User: The target is a YybH family protein from Sphingomonas: MRTFVTCAAILACAACTQQATAPTAKPDTAAETAAIEKLEQAQIAAITARDQAGATASYGDDAVFISERGETSKGRDAIVAGFKSLLADPTLKIDYKPGSKTFSDAGDMAYSTAEYTETYTDSTTKKPVTIKGMNLSVWKRQADGSWKLVADSNPAAPTG

The starting nanobody, numbered sequentially along its chain, is: QVQLVESGGGLVQAEGSLRLSCLVSGDAFNSYGKGWYRQAPGKQREFVARILLWRGEDYADSVRGRFTISKDNSKKTLYLQMGSLQPEDTAVYYCRLDTEPPYWGQGTQVTVSS

Predicted complex (target, then binder):
């Protein structure tokens, strides 16, 4: 009777790599879509309430935000600074209509698209202006099963 | 630690032009709003122009149409192109980075003679 040394070698044994090749499992997309939509709804509610902490809660530490003007902010501190700028405008209103989610085969990433409208104070005219745009969000699943927003791009629709 | 260094000030005749530069050290340049302020003798520091993070440029009414703010992200430099200068534009001009708390430069003197 050969006693296996139950060290990490058994847990990393070739049998795990060779015989554990199962078909790639799809995520439970209905449950994970609902989880991401709950985070999206919470963010919009936080923006409406001028709650900066809630508005930025889902961003990962290394997340990238691209504004409707094409400015890139990298990392949470820069994104927090951008949201402070946005939320300082009392006319700010965002109408966000969540779209479908597309998941990676491994279920560890998803992207979503959504149409949005945004009302803000035009810095030149000092009057409210409303724009339309498209959001592209990329989400990454964490080890605990939660989702973090890792990329968030918000190009405005072309004018004219 | 962030440092802001203004340059390009000087003496110019009325209707003349100057270009101010503000070099920002460190990695914060691209991630915060930034702008120009000025202080004339005996007056409070006042807003001139800024690039709002995610919101574009904003100008004081007294300079709109005469001054142009711009930036070069690769050089970490903020610019103020000042045209049609008048004696009332005479002031020390300060660069500001909109961190919390904000960073300020030491200022550069602009003097417009009549």
């Amino acid at each position: 009777m050969r006693t296996f040394v139950t060290c990490a070698a058994i847990l990393a044994c070739a049998a795990c790599t060779q015989q554990a090749t199962a078909p790639t499992a799809k995520p439970d997309t209905a449950a994970e879509t609902a989880a991401i939509e709950k985070l999206e709804q919470a963010q919009i509610a936080a923006i409406t309430a001028r709650d900066q902490a809630g508005a930025t809660a889902s961003y990962g530490d290394d997340a990238v935000f691209i504004s409707e003007r094409g400015e890139t902010s990298k990392g949470r501190d820069a994104i927090v600074a951008g949201f402070k700028s946005l939320l300082a405008d009392p006319t700010l209103k965002i109408d966000y209509k969540p779209g479908s989610k597309t998941f990676s085969d491994a279920g560890d990433m998803a992207y979503s698209t959504a149409e949005y409208t945004e009302t803000y104070t035009d810095s030149t005219t000092k009057k409210p202006v409303t724009i339309k745009g498209m959001n592209l969000s990329v989400w990454k699943r964490q080890a605990d099963g939660s989702w973090k927003l890792v990329a968030d791009s918000n190009p405005a629709a072309p004018t004219g | 630690q962030v440092q802001l260094v203004e340059s390009g000030g000087g003496l110019v005749q009325a209707e003349g032009s100057l270009r101010l530069s503000c070099l920002v050290s460190g990695d914060a340049f691209n991630s915060y709003g930034k702008g120009w302020y000025r202080q004339a003798p005996g007056k409070q520091r006042e807003f001139v122009a800024r690039i709002l993070l995610w919101r574009g440029e904003d100008y004081a009414d007294s300079v709109r149409g005469r001054f142009t703010i711009s930036k070069d992200n690769s050089k970490k430099t903020l610019y103020l192109q000042m045209g049609s200068l008048q004696p009332e534009d005479t002031a020390v001009y300060y660069c500001r980075l909109d961190t919390e708390p904000p960073y300020w430069g030491q200022g550069t003197q602009v003097t417009v003679s009549s």

Expert: All structures and binding changes here are computed from modelled interfaces rather than measured.

User: What happens when the binder takes S31→H in CDR1 and L53→M in CDR2?

Expert: Together they are predicted to boost binding greatly, and both enter the working design. S31 only grazes target A78 and A81, whereas H31 lies against S73 and K74 and hydrogen-bonds to the T72 backbone. M53 keeps leucine's contact with target G82 but loses A81 and a backbone hydrogen bond to S85. Binder Y32 also gains target D77. Neither mutation can be credited alone.

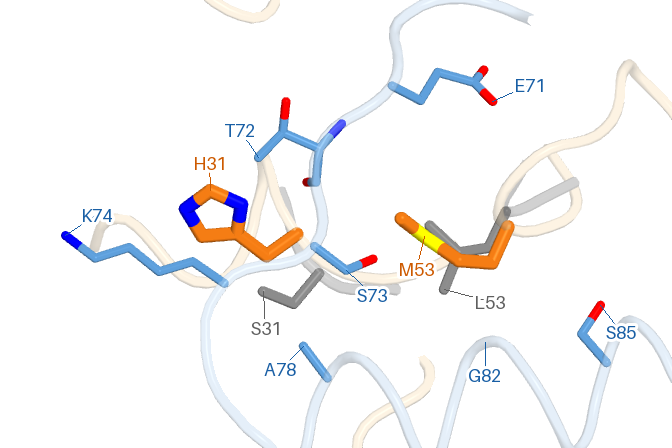
S31→H and L53→M, with old side chains gray, new ones orange and target residues blue, including T72, S73, K74 and G82. Dashes in these pictures mark polar contacts in a single prediction; the text goes by what most predictions agree on, which may be fewer bonds.

User: What about R55→G in CDR2?

Expert: By the model, this variant is far less likely to bind. Binder R55 forms salt bridges with target E68 and E118 and rests against Y120. Glycine offers neither charge nor reach, and no reliable binding pose emerges.

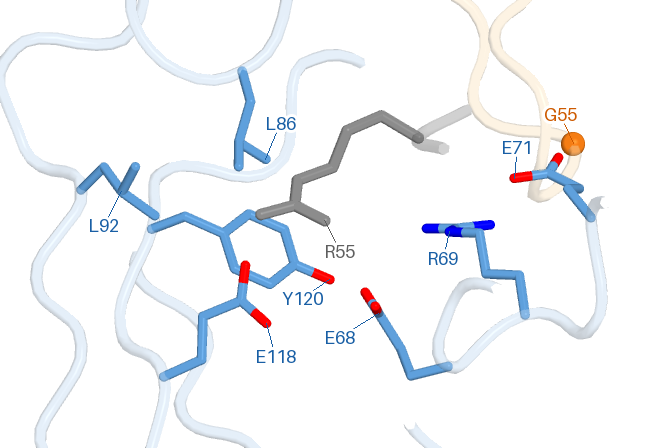
R55→G laid onto the earlier pose, with target E68, E118 and Y120.

User: And R55→Y?

Expert: Predicted binding falls sharply, and the binder cannot be placed with confidence. Tyrosine is large but neutral, which suggests that bulk cannot replace arginine's positive charge beside target E68 and E118.

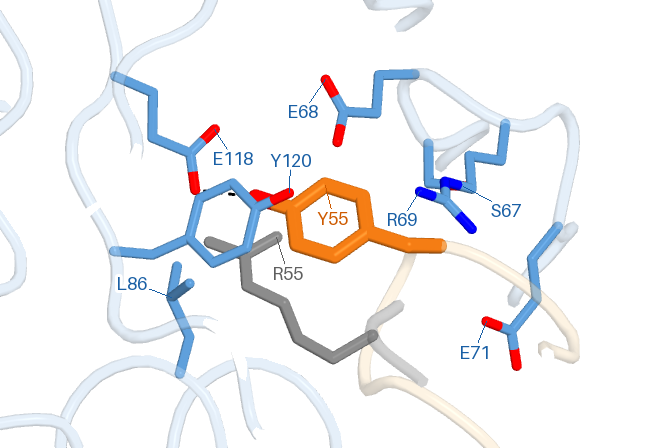
R55→Y with target E68, R69, E118 and Y120.

User: What does E57→P do, further along CDR2?

Expert: It is predicted to boost binding and joins the working design. Proline retains glutamate's backbone hydrogen bonds to target S123 and T124 and adds a backbone-to-backbone bond with T124. Binder H31 gains a backbone hydrogen bond to target S73, while binder D58 loses its packing against S123. Proline's ring restricts the backbone, so it may hold CDR2 in a shape that suits this target loop.

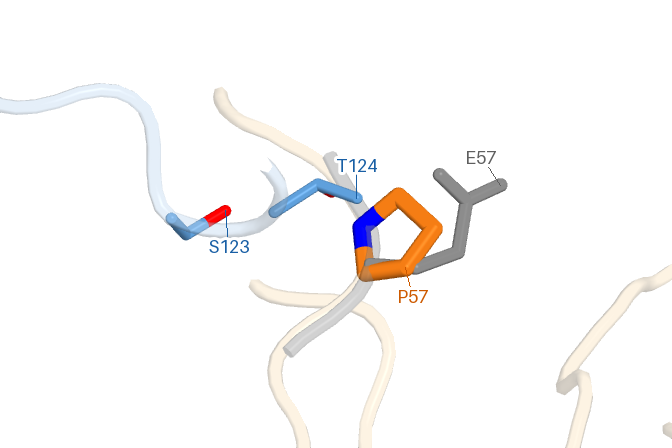
E57→P with target S123 and T124.

User: How does the neighbouring G56→Y fare?

Expert: The model makes binding much less likely. Binder G56 hydrogen-bonds through its backbone to target S123, and with tyrosine there is no dependable pose. A large ring may crowd this part of the loop.

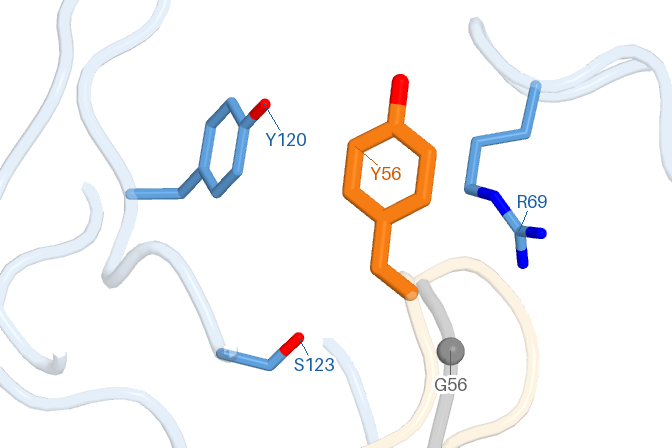
G56→Y with target R69, Y120 and S123.

User: What about a smaller side chain, G56→S?

Expert: This too is predicted to diminish binding greatly. The pose is again uncertain, so the bond to target S123 cannot be traced. Since even serine is disfavored, the loop may need backbone angles that only glycine adopts easily, or have no room for a side chain.

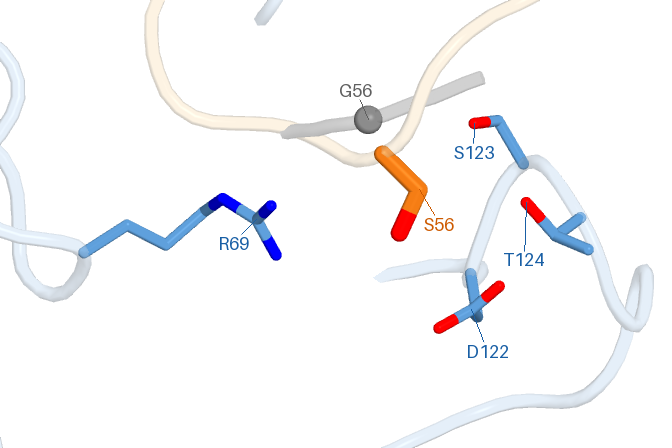
G56→S with target R69, D122, S123 and T124.

User: What follows from L52→G in CDR2?

Expert: Expected binding drops steeply, with no convincing pose. Binder L52 only brushes target S85 and S123, so its contacts do not explain the loss. The leucine might instead support the shape of CDR2.

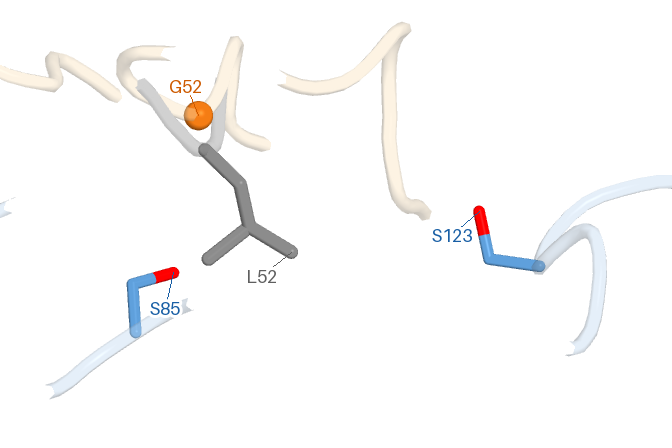
L52→G with target S85 and S123.

User: How does R55→I compare with the working design?

Expert: It is much less likely to bind, by the model. Isoleucine keeps the backbone hydrogen bond to target R69 and touches L86, but gives up the E68 and E118 salt bridges and the Y120 contact. Binder G56 also loses its bond to target S123, and binder P57 its bonds to T124. Arginine thus seems both to pair with the acidic patch and to help seat the adjoining loop.

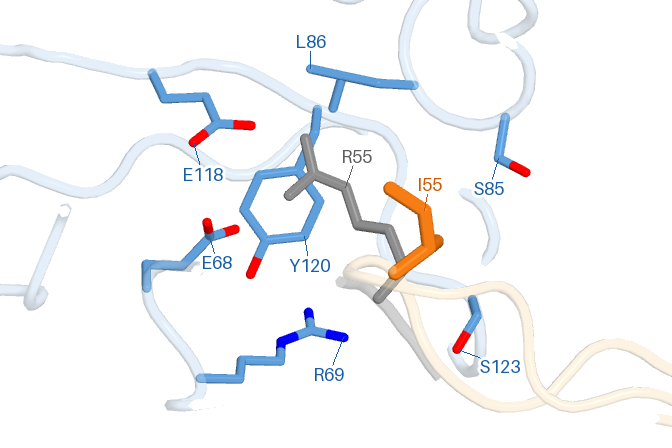
R55→I with target E68, R69, L86, E118 and Y120.

User: Suppose a step combines Y32→I in CDR1 with W54→I in CDR2?

Expert: The pair is predicted to diminish binding severely, leaving no trustworthy pose. Binder Y32 normally lies along target helix residues D77, A78 and A81, hydrogen-bonding to the A78 backbone. Binder W54 nestles among target F65, S67, S73, I79, G82, F83 and L86, and hydrogen-bonds to S73. Isoleucine has neither a broad ring nor a polar group, though this step cannot apportion the loss.

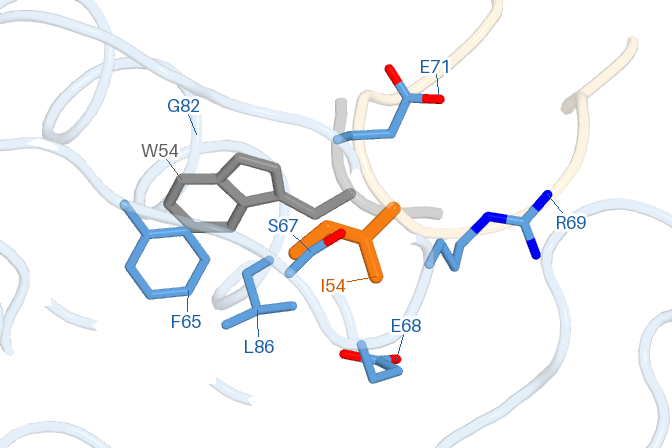
W54→I laid onto the earlier pose, with target F65, S67, G82 and L86.

User: And W54→S by itself?

Expert: Binding becomes far less likely in the model, which finds no settled pose. Serine is probably too small to fill the largely hydrophobic pocket between the target's strands and helix. Tryptophan covers F65, I79, F83 and L86 there while offering its ring NH to S73.

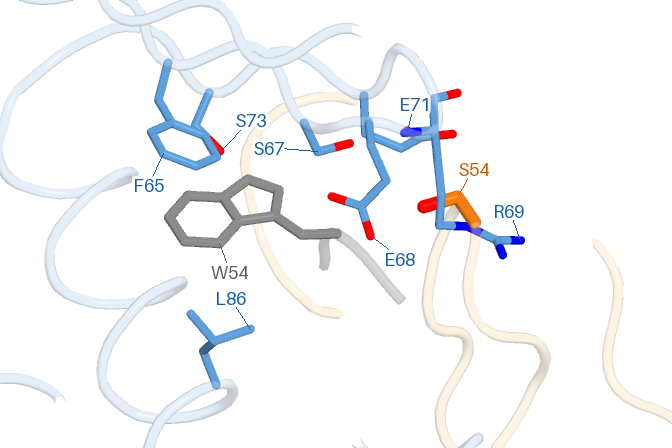
W54→S laid onto the earlier pose, with target F65, S67, S73 and L86.

User: What does serine do next door, as R55→S?

Expert: It greatly diminishes predicted binding, and the binder's placement is unresolved. A short hydroxyl side chain cannot reproduce the salt bridges to target E68 and E118. Glycine, tyrosine, isoleucine and serine all point to a need for a long, positively charged residue here.

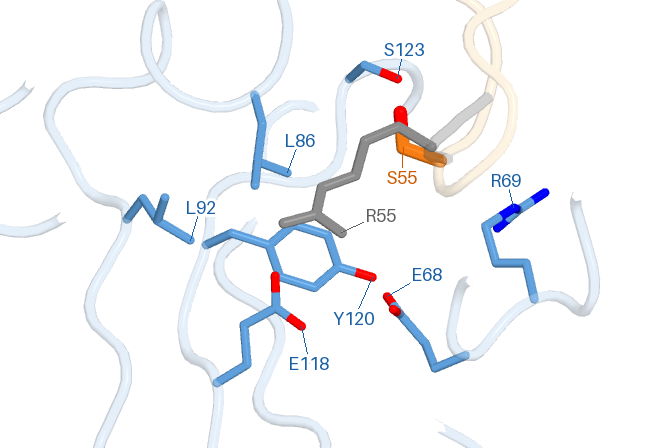
R55→S laid onto the earlier pose, with target E68, E118 and Y120.

User: What is the effect of M53→G?

Expert: A large loss of binding is predicted, without a credible pose. In the current working design, binder M53 rests against target E71. Glycine removes that side chain and may also loosen the backbone right beside binder W54.

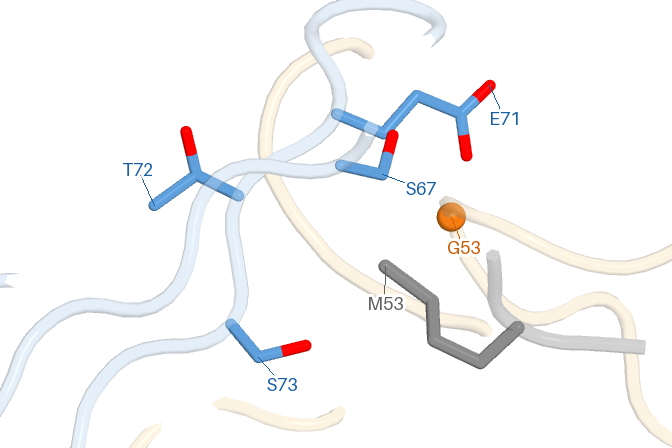
M53→G with target S67, E71, T72 and S73.

User: In CDR1, how do H31→E and Y32→E do together?

Expert: They leave the design far less likely to bind, by the model. E31 trades histidine's contacts with target T72, S73 and K74 for A78. E32 loses tyrosine's hold on the target helix and merely skims A81. Binder M53 moves from target E71 to A81, G82 and S85. Negative charge near target D77 could contribute, but the mutations' effects are not separated.

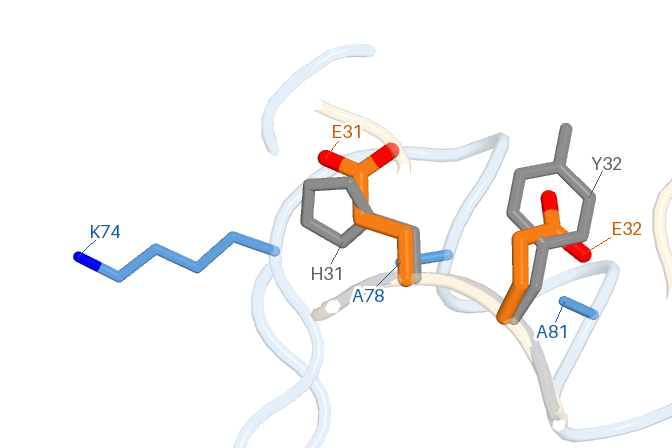
H31→E and Y32→E, with the old binder laid onto the new pose, beside target K74, A78 and A81.

User: What about Y32→N alone?

Expert: This mutation is expected to diminish binding greatly. Asparagine makes no lasting contact, where tyrosine meets target D77, A78 and A81. Binder H31 also loses its hydrogen bonds to the target strand and its K74 contact, shifting to A78, while binder M53 gains target A81 and G82. The tyrosine appears to position its neighbours as well.

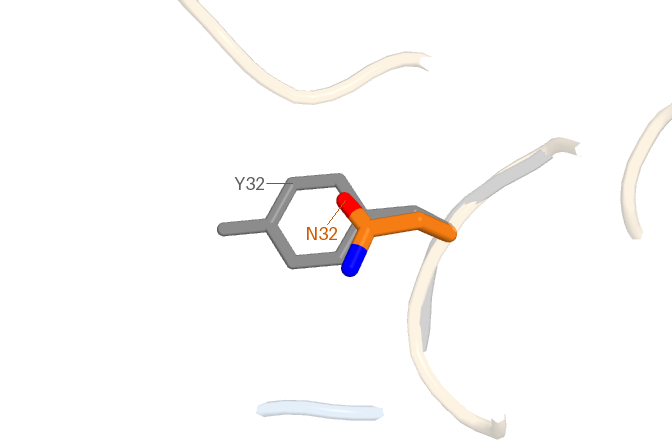
Y32→N, with the old binder laid onto the new pose and no target residue near enough to draw.

User: What if H31→S restores the starting residue?

Expert: That is predicted to boost binding, and the working design adopts it. Serine keeps the packing and backbone hydrogen bond with target S73. It gives up histidine's packing on T72 and K74, and hydrogen-bonds to the backbone of K74 instead of T72. A small hydroxyl may fit this strand more neatly. The starting S31 lacks these contacts, so a residue's role can depend on the rest of the binder.

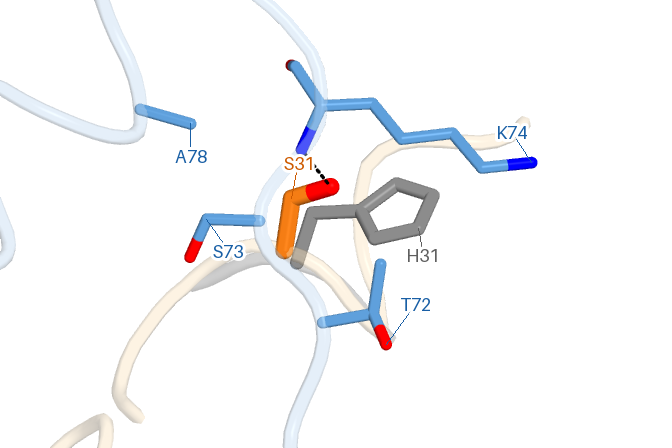
H31→S with target T72, S73, K74 and A78.

User: From there, how does Y32→H turn out?

Expert: Modelled binding is much weaker. Histidine only glances off target A81, losing tyrosine's contacts with D77 and A78. Binder S31 leaves target S73 and K74 for A78, and new backbone hydrogen bonds from binder M53 to target S85 and binder W54 to target E71 do not compensate. An aromatic ring alone seems insufficient without tyrosine's length and hydroxyl.

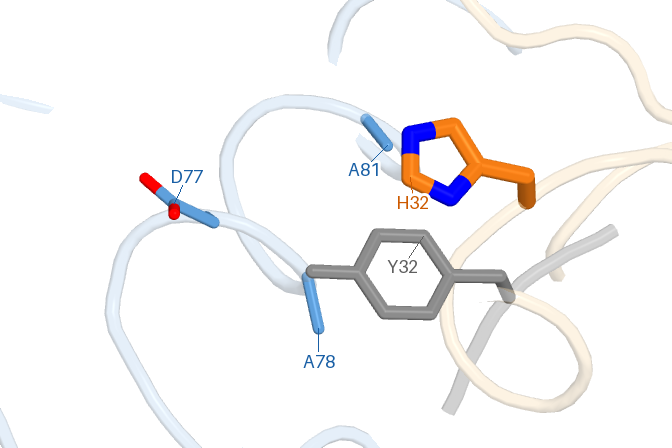
Y32→H with target D77, A78 and A81.

User: And D58→E in CDR2?

Expert: Predicted binding is essentially unchanged, so the working design keeps D58. Both acids form a salt bridge with target K126, and glutamate's added contact with S123 brings no clear benefit. Either length appears to serve.

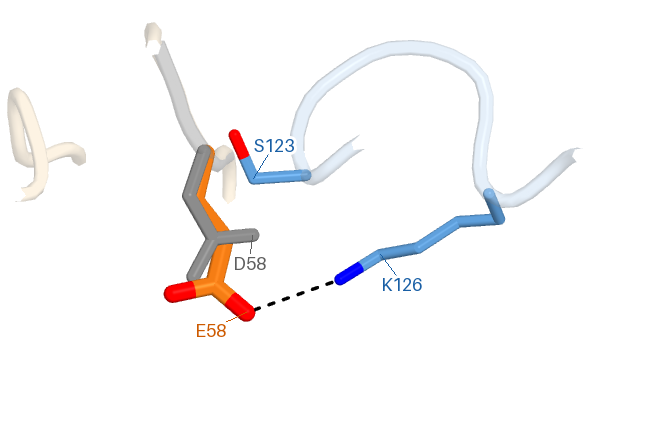
D58→E with target S123 and K126.

User: What does S31→A do?

Expert: The model finds it far less likely to bind. Alanine lacks the hydroxyl that bonds to the target K74 backbone, and the S73 contacts vanish too. Binder Y32 slips from target D77 and A78 toward K84, while binder M53 picks up target A81 and S85. Serine and histidine can both hydrogen-bond to the strand, which probably keeps CDR1 aligned.

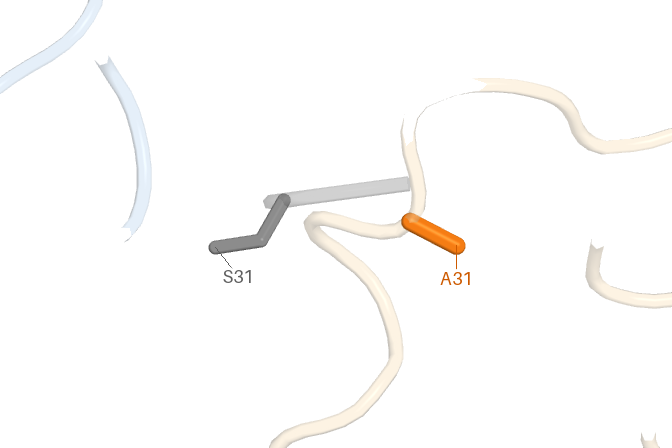
S31→A, with the old binder laid onto the new pose and no target residue within drawing range.

User: Which design comes out best overall?

Expert: It carries L53→M and E57→P, with position 31 back at serine. Its modelled interface is confident, and it is predicted to be far more likely to bind than the starting nanobody: QVQLVESGGGLVQAEGSLRLSCLVSGDAFNSYGKGWYRQAPGKQREFVARILMWRGPDYADSVRGRFTISKDNSKKTLYLQMGSLQPEDTAVYYCRLDTEPPYWGQGTQVTVSS

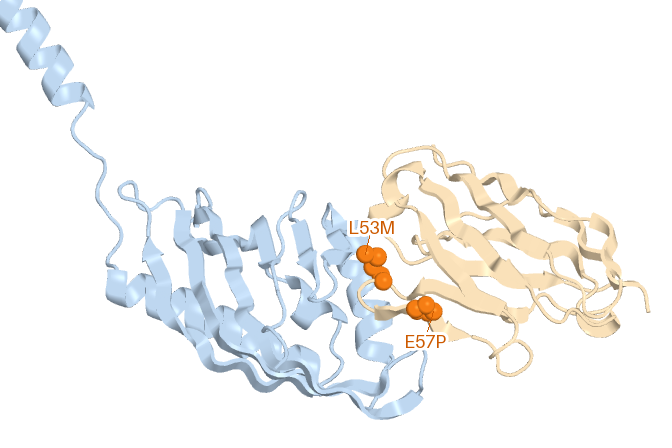
The whole final complex, with the target pale blue, the binder pale orange and the changed side chains, M53 and P57, as orange spheres.

User: So what does this target want from a binder?

Expert: The predictions favor an interface centred on CDR2, with tryptophan at 54 in the pocket lined by target F65, I79, F83 and L86, and arginine at 55 reaching target E68 and E118. Glycine at 56 and proline at 57 present their backbone to target S123 and T124, and either acid at 58 pairs with K126. Leucine at 52 and methionine at 53 are strongly preferred to glycine, although methionine's advantage over the original leucine is never isolated.

In CDR1, they favor serine at 31 against the target strand at S73 and K74, and tyrosine at 32 along the helix at D77, A78 and A81. Binder K71 and E100 form salt bridges with target E71 and K84, respectively, and binder R64 bonds to the target T124 backbone, but their importance is untested.

The predictions argue against neutral replacements for binder R55, smaller residues at 32 or 54, a side chain at 56, glycine at 52 or 53, and removing the hydrogen-bonding group at 31.